# Side-chain swaps in a nanobody against UPF0301 protein FSZ31_08900

The nanobody covered a surface of strands, loops and helices on UPF0301 protein FSZ31_08900 from Pseudomonadota, a patch of hydrophobic side chains and accessible backbone interspersed with charged residues. All structures and binding changes described here came from a computer model's assessment of predicted interfaces, and none was measured.

Target sequence, possibly one domain of the protein: MSALDQLAGHLLLALPTIGDPRFHHSVIAMCSHDEEGALGIDIGSPIEGMTVGDVFTQFDIATTQRFDQPVLFGGPVEPQRGFILHGDDWDTPGALKVAGLWSLSASIETLRAIAAGEGPRDWLLALGYAGWGAGQLEGEIAANAWHIGDYDERCFYREAPRDKWGASFAAQGIDADRISSAAGSA

Starting nanobody: QVQLVESGGGLVQAGGSLRLSCAASGFTFRLHNFGWYRQAPGKEREFVAAIKGLDGSTYYADSVKGRFTISRDNAKNTVYLQMNSLKPEDTAVYYCAVDLSIFLDSELEFDYWGQGTQVTVSS

Here is the predicted structure of the unmutated complex.
Amino acid sequence: MSALDQLAGHLLLALPTIGDPRFHHSVIAMCSHDEEGALGIDIGSPIEGMTVGDVFTQFDIATTQRFDQPVLFGGPVEPQRGFILHGDDWDTPGALKVAGLWSLSASIETLRAIAAGEGPRDWLLALGYAGWGAGQLEGEIAANAWHIGDYDERCFYREAPRDKWGASFAAQGIDADRISSAAGSA
Amino acid sequence: QVQLVESGGGLVQAGGSLRLSCAASGFTFRLHNFGWYRQAPGKEREFVAAIKGLDGSTYYADSVKGRFTISRDNAKNTVYLQMNSLKPEDTAVYYCAVDLSIFLDSELEFDYWGQGTQVTVSS
């Protein structure tokens, strides 16, 4: 058994060598990782011009307050599929519980509870996900595509999406300006 | 286009076993809920089993619990129904179903259905 193959509950922070622009400054919340592959949700990439309130309107879900939070681009796979990452103060049936740190849900009932002010205290809404086949993530890590970061509740839920990348490095004592400068200067 | 193709049906003696397969294509297989339903002649289609995509939890009709097992193989984009200790009342056309909704209902509701595969259990 290899503990290094179990990245569920960790963050992947995109490094300058990643060539795919869809993952620039991404912060991937790793939801599962095993011998068959991996799945994660990018929590650092907002969908321009789309708020959670817009999603409630699209699904005819009445709200008790305004929801201006951005909807996240969770990754390129099934980019219209909706996902909710949320804290453990809410129990969504069928949700994937990740390392005791967060739950990954696709539940419309959880979405309705949030709209009614009755859902989890902390949550994020994303469309799409990032997926890896067997061995693929391990190869990308070996190729310096990703820095493995630790979960930090404040960075996860409370930092603005575009600030999460830098904040996650800072939480580990790493100066994000030096990371970005290396990408620009070679 | 979305396709679900069932296979593995046939004629089997009571007490026997069959394994049904449902090959999925036309969508990204991972993370979707899948179900098996069956319909005997002159009866309404009834729930048999389901597997949720996110946590892998499984659900069974009382009439098959302990005898049938639903499973999935993400690498092969295939859902299985292992049917053991078969009884004549299990005779039916078995259908595979998938839920492709943007957000999932806690009630297992399915959008797309296969053509079905016949299972006949003789005494």
């Amino acid at each position: 058994m290899s503990a290094l193959d179990q990245l569920a509950g960790h963050l992947l922070l995109a490094l300058p060598t990643i060539g795919d622009p869809r993952f620039h400054h991404s912060v991937i919340a790793m939801c599962s990782h095993d011998e068959e592959g991996a799945l994660g949700i990018d929590i650092g990439s907002p969908i321009e011009g789309m708020t959670v309130g817009d999603v409630f309107t699209q699904f005819d879900i009445a709200t008790t307050q305004r929801f201006d939070q951005p909807v996240l681009f969770g990754g390129p796979v099934e980019p219209q599929r909706g996902f909710i990452l949320h804290g453990d103060d809410w129990d969504t049936p069928g949700a994937l519980k990740v390392a005791g740190l967060w739950s990954l849900s696709a539940s419309i009932e959880t979405l309705r509870a949030i709209a009614a002010g009755e859902g989890p205290r902390d949550w994020l809404l994303a469309l799409g996900y990032a997926g890896w086949g067997a061995g693929q993530l391990e190869g990308e890590i070996a190729a310096n595509a990703w820095h493995i970061g630790d979960y930090d509740e404040r960075c996860f839920y409370r930092e603005a999406p575009r600030d999460k990348w830098g904040a996650s490095f800072a939480a580990q004592g790493i100066d994000a300006d030096r990371i970005s400068s290396a990408a620009g200067s070679a | 286009q979305v396709q679900l193709v069932e296979s593995g049906g046939g004629l089997v003696q009571a007490g026997g076993s069959l394994r049904l397969s449902c090959a999925a294509s036309g969508f990204t297989f991972r993370l979707h809920n899948f179900g098996w339903y069956r319909q005997a002649p002159g009866k309404e289609r009834e729930f048999v089993a389901a597997i949720k995509g996110l946590d892998g939890s499984t659900y069974y009709a009382d009439s098959v619990k302990g005898r049938f097992t639903i499973s999935r193989d993400n690498a092969k984009n295939t859902v299985y129904l292992q049917m053991n200790s078969l009884k004549p009342e299990d005779t039916a056309v078995y259908y595979c179903a998938v839920d492709l909704s943007i957000f999932l209902d806690s009630e297992l509701e399915f959008d797309y259905w296969g053509q079905g595969t016949q299972v006949t259990v003789s005494s």

Residues are numbered sequentially along each chain, without an antibody numbering scheme. Each candidate was built from the running best, initially the starting nanobody, and compared with it. All swaps were in the binder.

## R to Q at position 30 and F to L at position 103

In CDR1, R30 hydrogen-bonded to the backbone of target A38 and lay against L39. In CDR3, F103 sat among target F59, G82, I84, I108, L111 and L125. Replacing them with Q and L was predicted to be severely damaging, and no reliable binding arrangement emerged. Leucine may have underfilled the hydrophobic pocket, but the two swaps could not be judged separately.

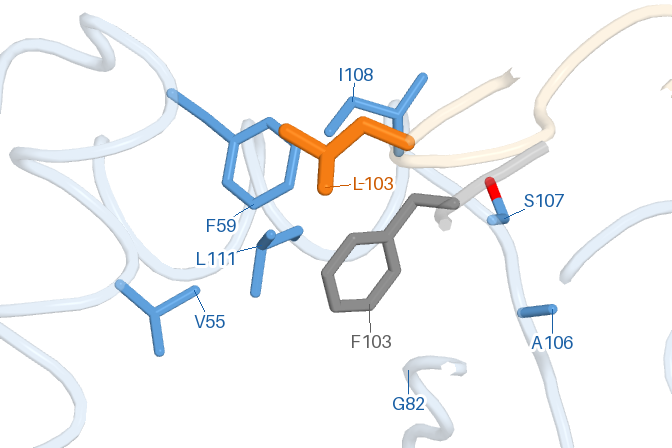
F to L at position 103, overlaid on the earlier pose near target F59, I108 and L111, with the old side chain gray, the new one orange and target residues blue. Only one of the repeated predictions is pictured each time, with dashes for its possible hydrogen bonds; the text goes by what most predictions agree on, which may be fewer bonds.

## D to S at position 55

D55, in CDR2, rested against target G94. With serine there, predicted binding was greatly reduced, and the model could not place the nanobody confidently. That modest contact did not explain so large a loss.

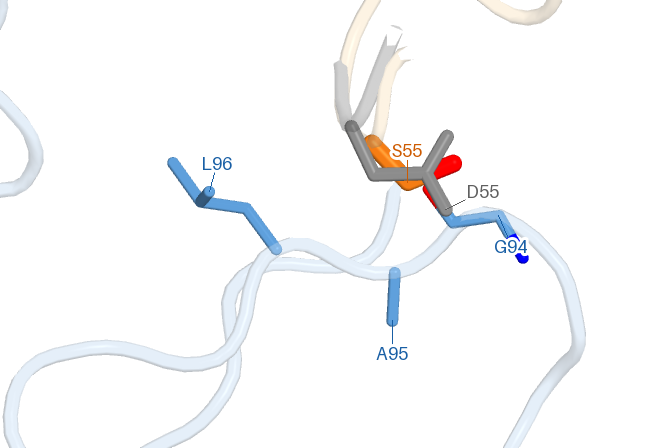
D to S at position 55, beside target G94, A95 and L96.

## L to R at position 31 and L to I at position 54

Binder L31 packed against target L39, F83 and Y129, and its backbone hydrogen-bonded to R81. Binder L54 lay along target L104, S105 and A106. The candidate with R31 and I54 was inferior by the score, and its pose was uncertain. A charge in a hydrophobic site or altered side-chain branching could have been responsible.

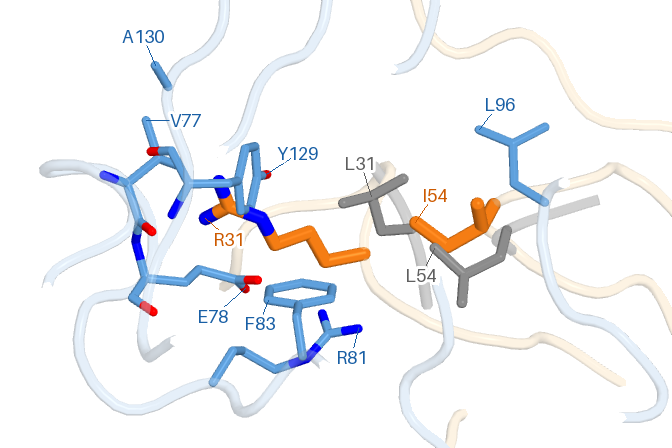
L to R at position 31 and L to I at position 54, overlaid on the earlier pose with target R81, F83, L96 and Y129.

## H to A at position 32

Binder H32 both touched and hydrogen-bonded to target E78 and R81. Shortening it to alanine was expected to reduce affinity sharply and left no dependable pose. Histidine can donate and accept hydrogen bonds, which probably suited these oppositely charged partners, whereas a methyl group can do neither.

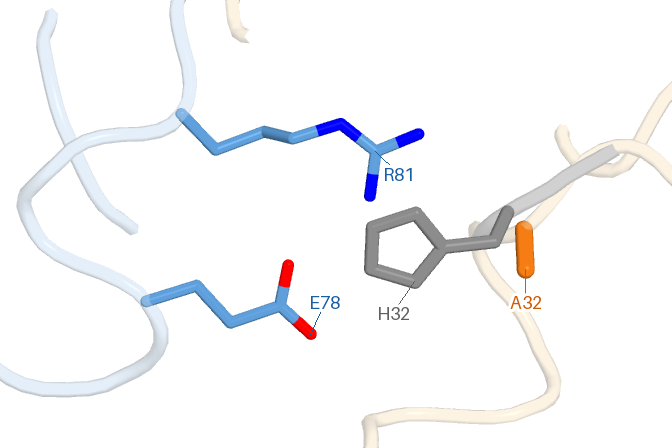
H to A at position 32, with target E78 and R81.

## L to N at position 54

This swap put an amide where binder L54 met the target strand and loop at L104, S105 and A106. The candidate was far inferior by the score and could not be placed reliably. Since asparagine is similar in size to leucine, the loss suggested a need for nonpolar packing.

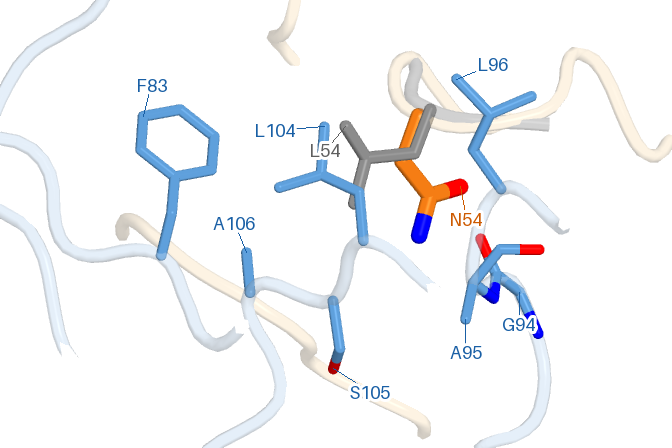
L to N at position 54, overlaid on the earlier pose near target L104, S105 and A106.

## H to D at position 32 and S to Y at position 106

Binder H32 bridged target E78 and R81, while binder S106 hydrogen-bonded to target E109 through both backbone and side chain. Introducing D and Y together was predicted to be highly damaging, with no trustworthy pose. Aspartate may have repelled E78, or tyrosine may have been too bulky beside E109.

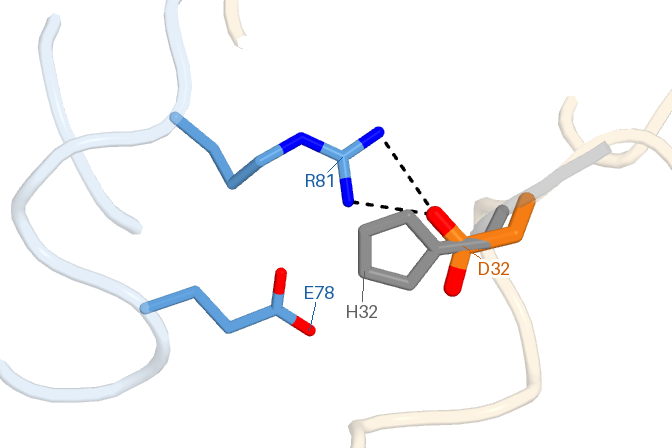
H to D at position 32, between target E78 and R81.

## K to M at position 52 and D to L at position 55

Binder K52 only grazed target P93 and G94, and binder D55 leaned on G94. Predicted binding fell steeply with M and L in their places, and the pose became uncertain. Two CDR2 charges disappeared together, but the sparse contacts did not reveal which swap mattered.

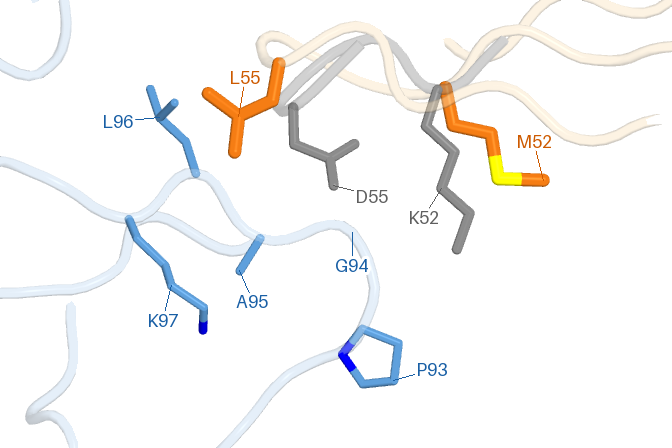
K to M at position 52 and D to L at position 55, overlaid on the earlier pose along target P93 to K97.

## F to Y at position 103

Tyrosine added a hydroxyl to binder F103, the ring enclosed by target residues including F59, I84, I108 and L111. This alone was expected to reduce affinity greatly, and no confident complex was obtained. The pocket probably lacked room or a polar partner for the hydroxyl.

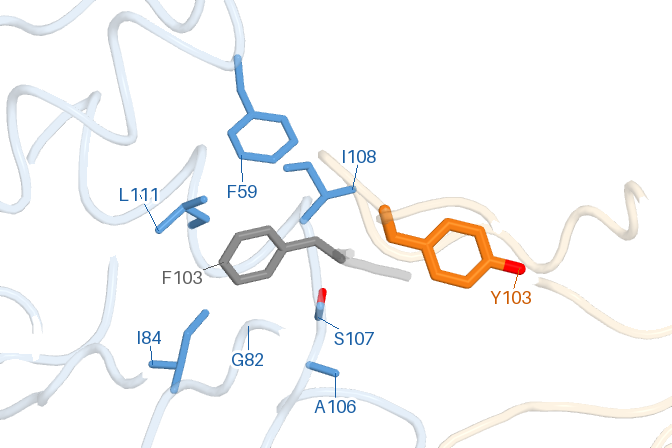
F to Y at position 103, overlaid on the earlier pose among target F59, I84, I108 and L111.

## L to I at position 31

Here an isomer replaced binder L31 against target L39, F83 and Y129. Predicted binding was reduced, and the placement was unreliable. Because size and hydrophobicity were preserved, the site appeared sensitive to shape, with isoleucine branching closer to the backbone.

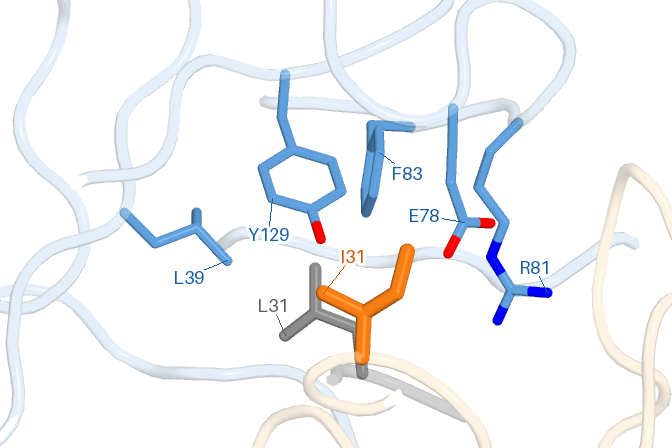
L to I at position 31, with target L39, F83 and Y129.

## D to S at position 105

Binder D105, in CDR3, held a negative charge close to the likewise negative target E109. The swap to serine was predicted to be advantageous, and this candidate became the running best. The new S105 hydrogen-bonded to E109, so a likely repulsion had given way to a compatible polar contact.

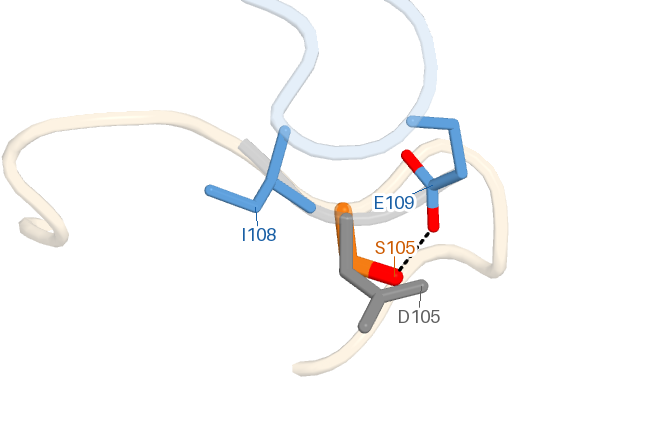
D to S at position 105, beside target I108 and E109.

## E to G at position 107

Binder E107 made only glancing contact with target E109. The glycine candidate was far inferior by the score and had no convincing pose. The contacts offered no explanation, although glycine's flexibility may have unsettled CDR3.

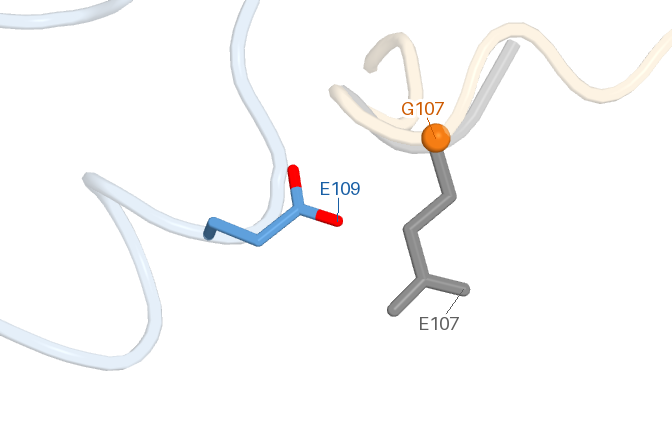
E to G at position 107, near target E109.

## I to T at position 102 and L to A at position 104

Binder I102 touched target F59 and shared a backbone hydrogen bond with G82. Binder L104 packed against target A106 and made backbone hydrogen bonds with A106 and I108. With T and A substituted, predicted binding was greatly improved, and both swaps joined S105 in the running best.

Binder T102 kept isoleucine's contacts and added a hydrogen bond to the backbone of target Q80. Binder A104 lost the side-chain packing but retained the backbone bonds. Threonine's hydroxyl offered a plausible reason for the gain, although neither swap was tested alone.

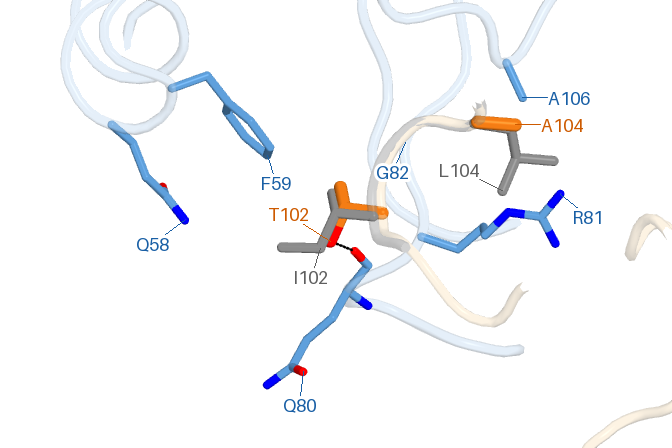
I to T at position 102 and L to A at position 104, with target F59, Q80, G82 and A106.

## D to S at position 55, alongside T102, A104 and S105

In the running best, binder D55 touched target A95 as well as G94. Serine was predicted to be damaging, though less so than in the starting nanobody. Binder S55 still touched G94 and gained a backbone hydrogen bond to it, but lost A95. Aspartate's greater reach may have mattered, or its influence on the shape of CDR2.

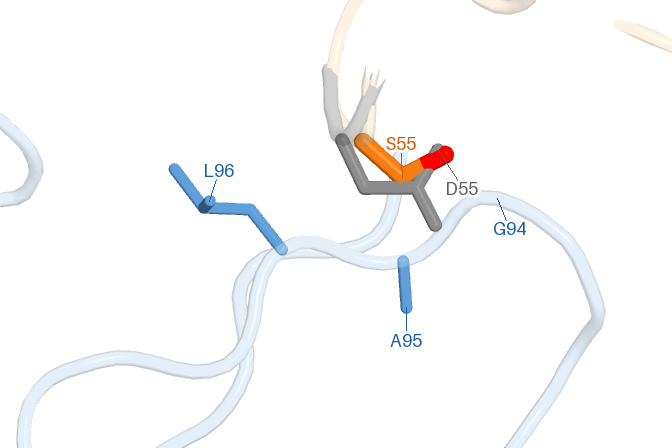
D to S at position 55, along target G94, A95 and L96.

## L to D at position 54 and Y to I at position 59

Binder L54 covered target L104, S105 and A106, whereas binder Y59 merely brushed target P93 and G94. The pair D54 and I59 was expected to reduce affinity drastically, and the model found no secure pose. The earlier asparagine result made a polar group at position 54 a likely cause, though I59 could have contributed.

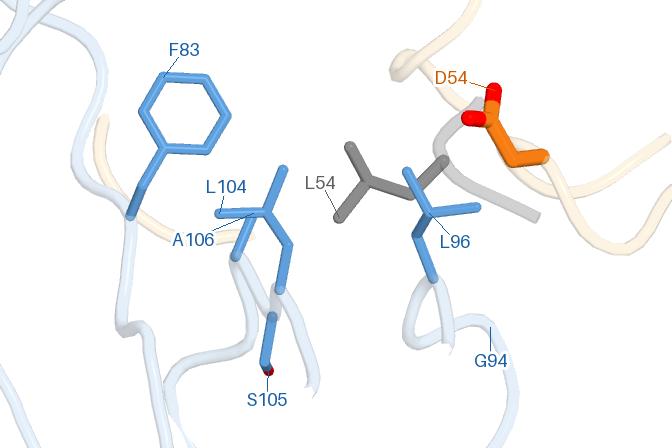
L to D at position 54, near target F83, L104, S105 and A106.

## H to Q at position 32 and T to Y at position 102

Binder H32 engaged target E78 and R81, and binder T102 touched target F59 while bonding to the Q80 and G82 backbones. The candidate with Q32 and Y102 was far inferior by the score, and its placement was doubtful. Glutamine may not have reproduced histidine's geometry, or tyrosine may have crowded a site that had accepted smaller residues.

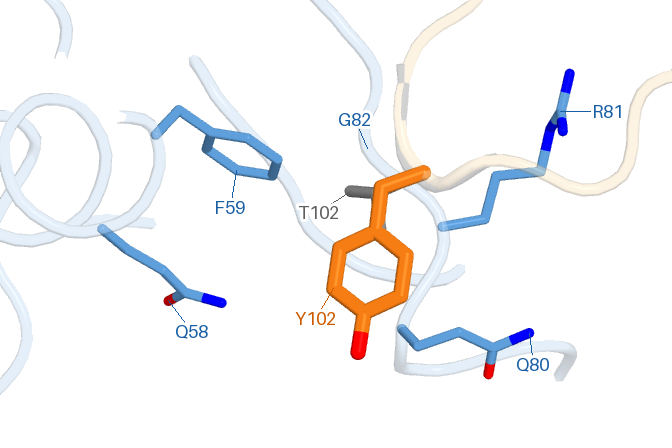
T to Y at position 102, with target F59, Q80 and G82.

## K to Y at position 52

By this stage, binder K52 hydrogen-bonded to the backbone of target P93 and lay against G94. Tyrosine was expected to enhance affinity substantially and entered the running best.

Binder Y52 gave up the hydrogen bond but packed against both P93 and G94, probably because a flat ring suits proline and the exposed backbone of glycine. Elsewhere, binder D55 reached target L96, and binder F103 exchanged contact with target S107 for target V55. The predicted gain came despite binder S105 losing its bond to target E109 and binder E107 now lying close to that like charge.

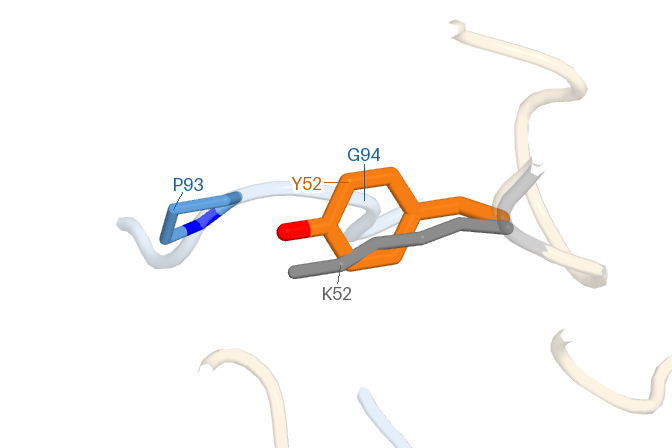
K to Y at position 52, against target P93 and G94.

## The resulting design

The overall best carried Y52, T102, A104 and S105. It was far superior to the start by the score, and its interface was predicted with confidence.

Final nanobody: QVQLVESGGGLVQAGGSLRLSCAASGFTFRLHNFGWYRQAPGKEREFVAAIYGLDGSTYYADSVKGRFTISRDNAKNTVYLQMNSLKPEDTAVYYCAVDLSTFASSELEFDYWGQGTQVTVSS

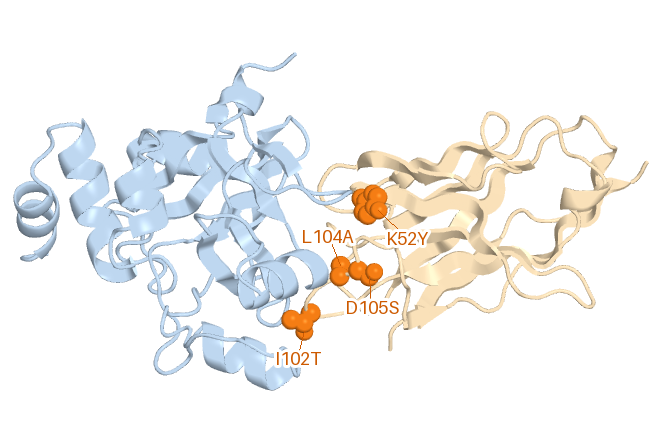
The final complex, with the target pale blue, the binder pale orange and the side chains that differ from the start as orange spheres.

## What the predictions favored on this target

The predictions favored hydrophobic side chains of particular shapes: binder F103 in the pocket around target F59, I84 and I108, binder L31 against target L39, F83 and Y129, and binder L54 along target residues 104 to 106. The target loop from P93 to L96 was best served by binder Y52 and D55.

The favored polar contacts were binder H32 with target E78 and R81, and binder T102 with the target backbone at Q80 and G82. Alanine sufficed for the backbone bonds at binder position 104. Near target E109, serine was preferred to aspartate at binder position 105. Binder R30 and S106 also supplied hydrogen bonds, but neither was changed alone.

The swaps to avoid, by these predictions, were tyrosine at binder position 103, isoleucine at 31, polar residues at 54, alanine at 32 and serine at 55. Removing an acid near target E109 was not always helpful, since glycine in place of binder E107 was predicted to be severely damaging.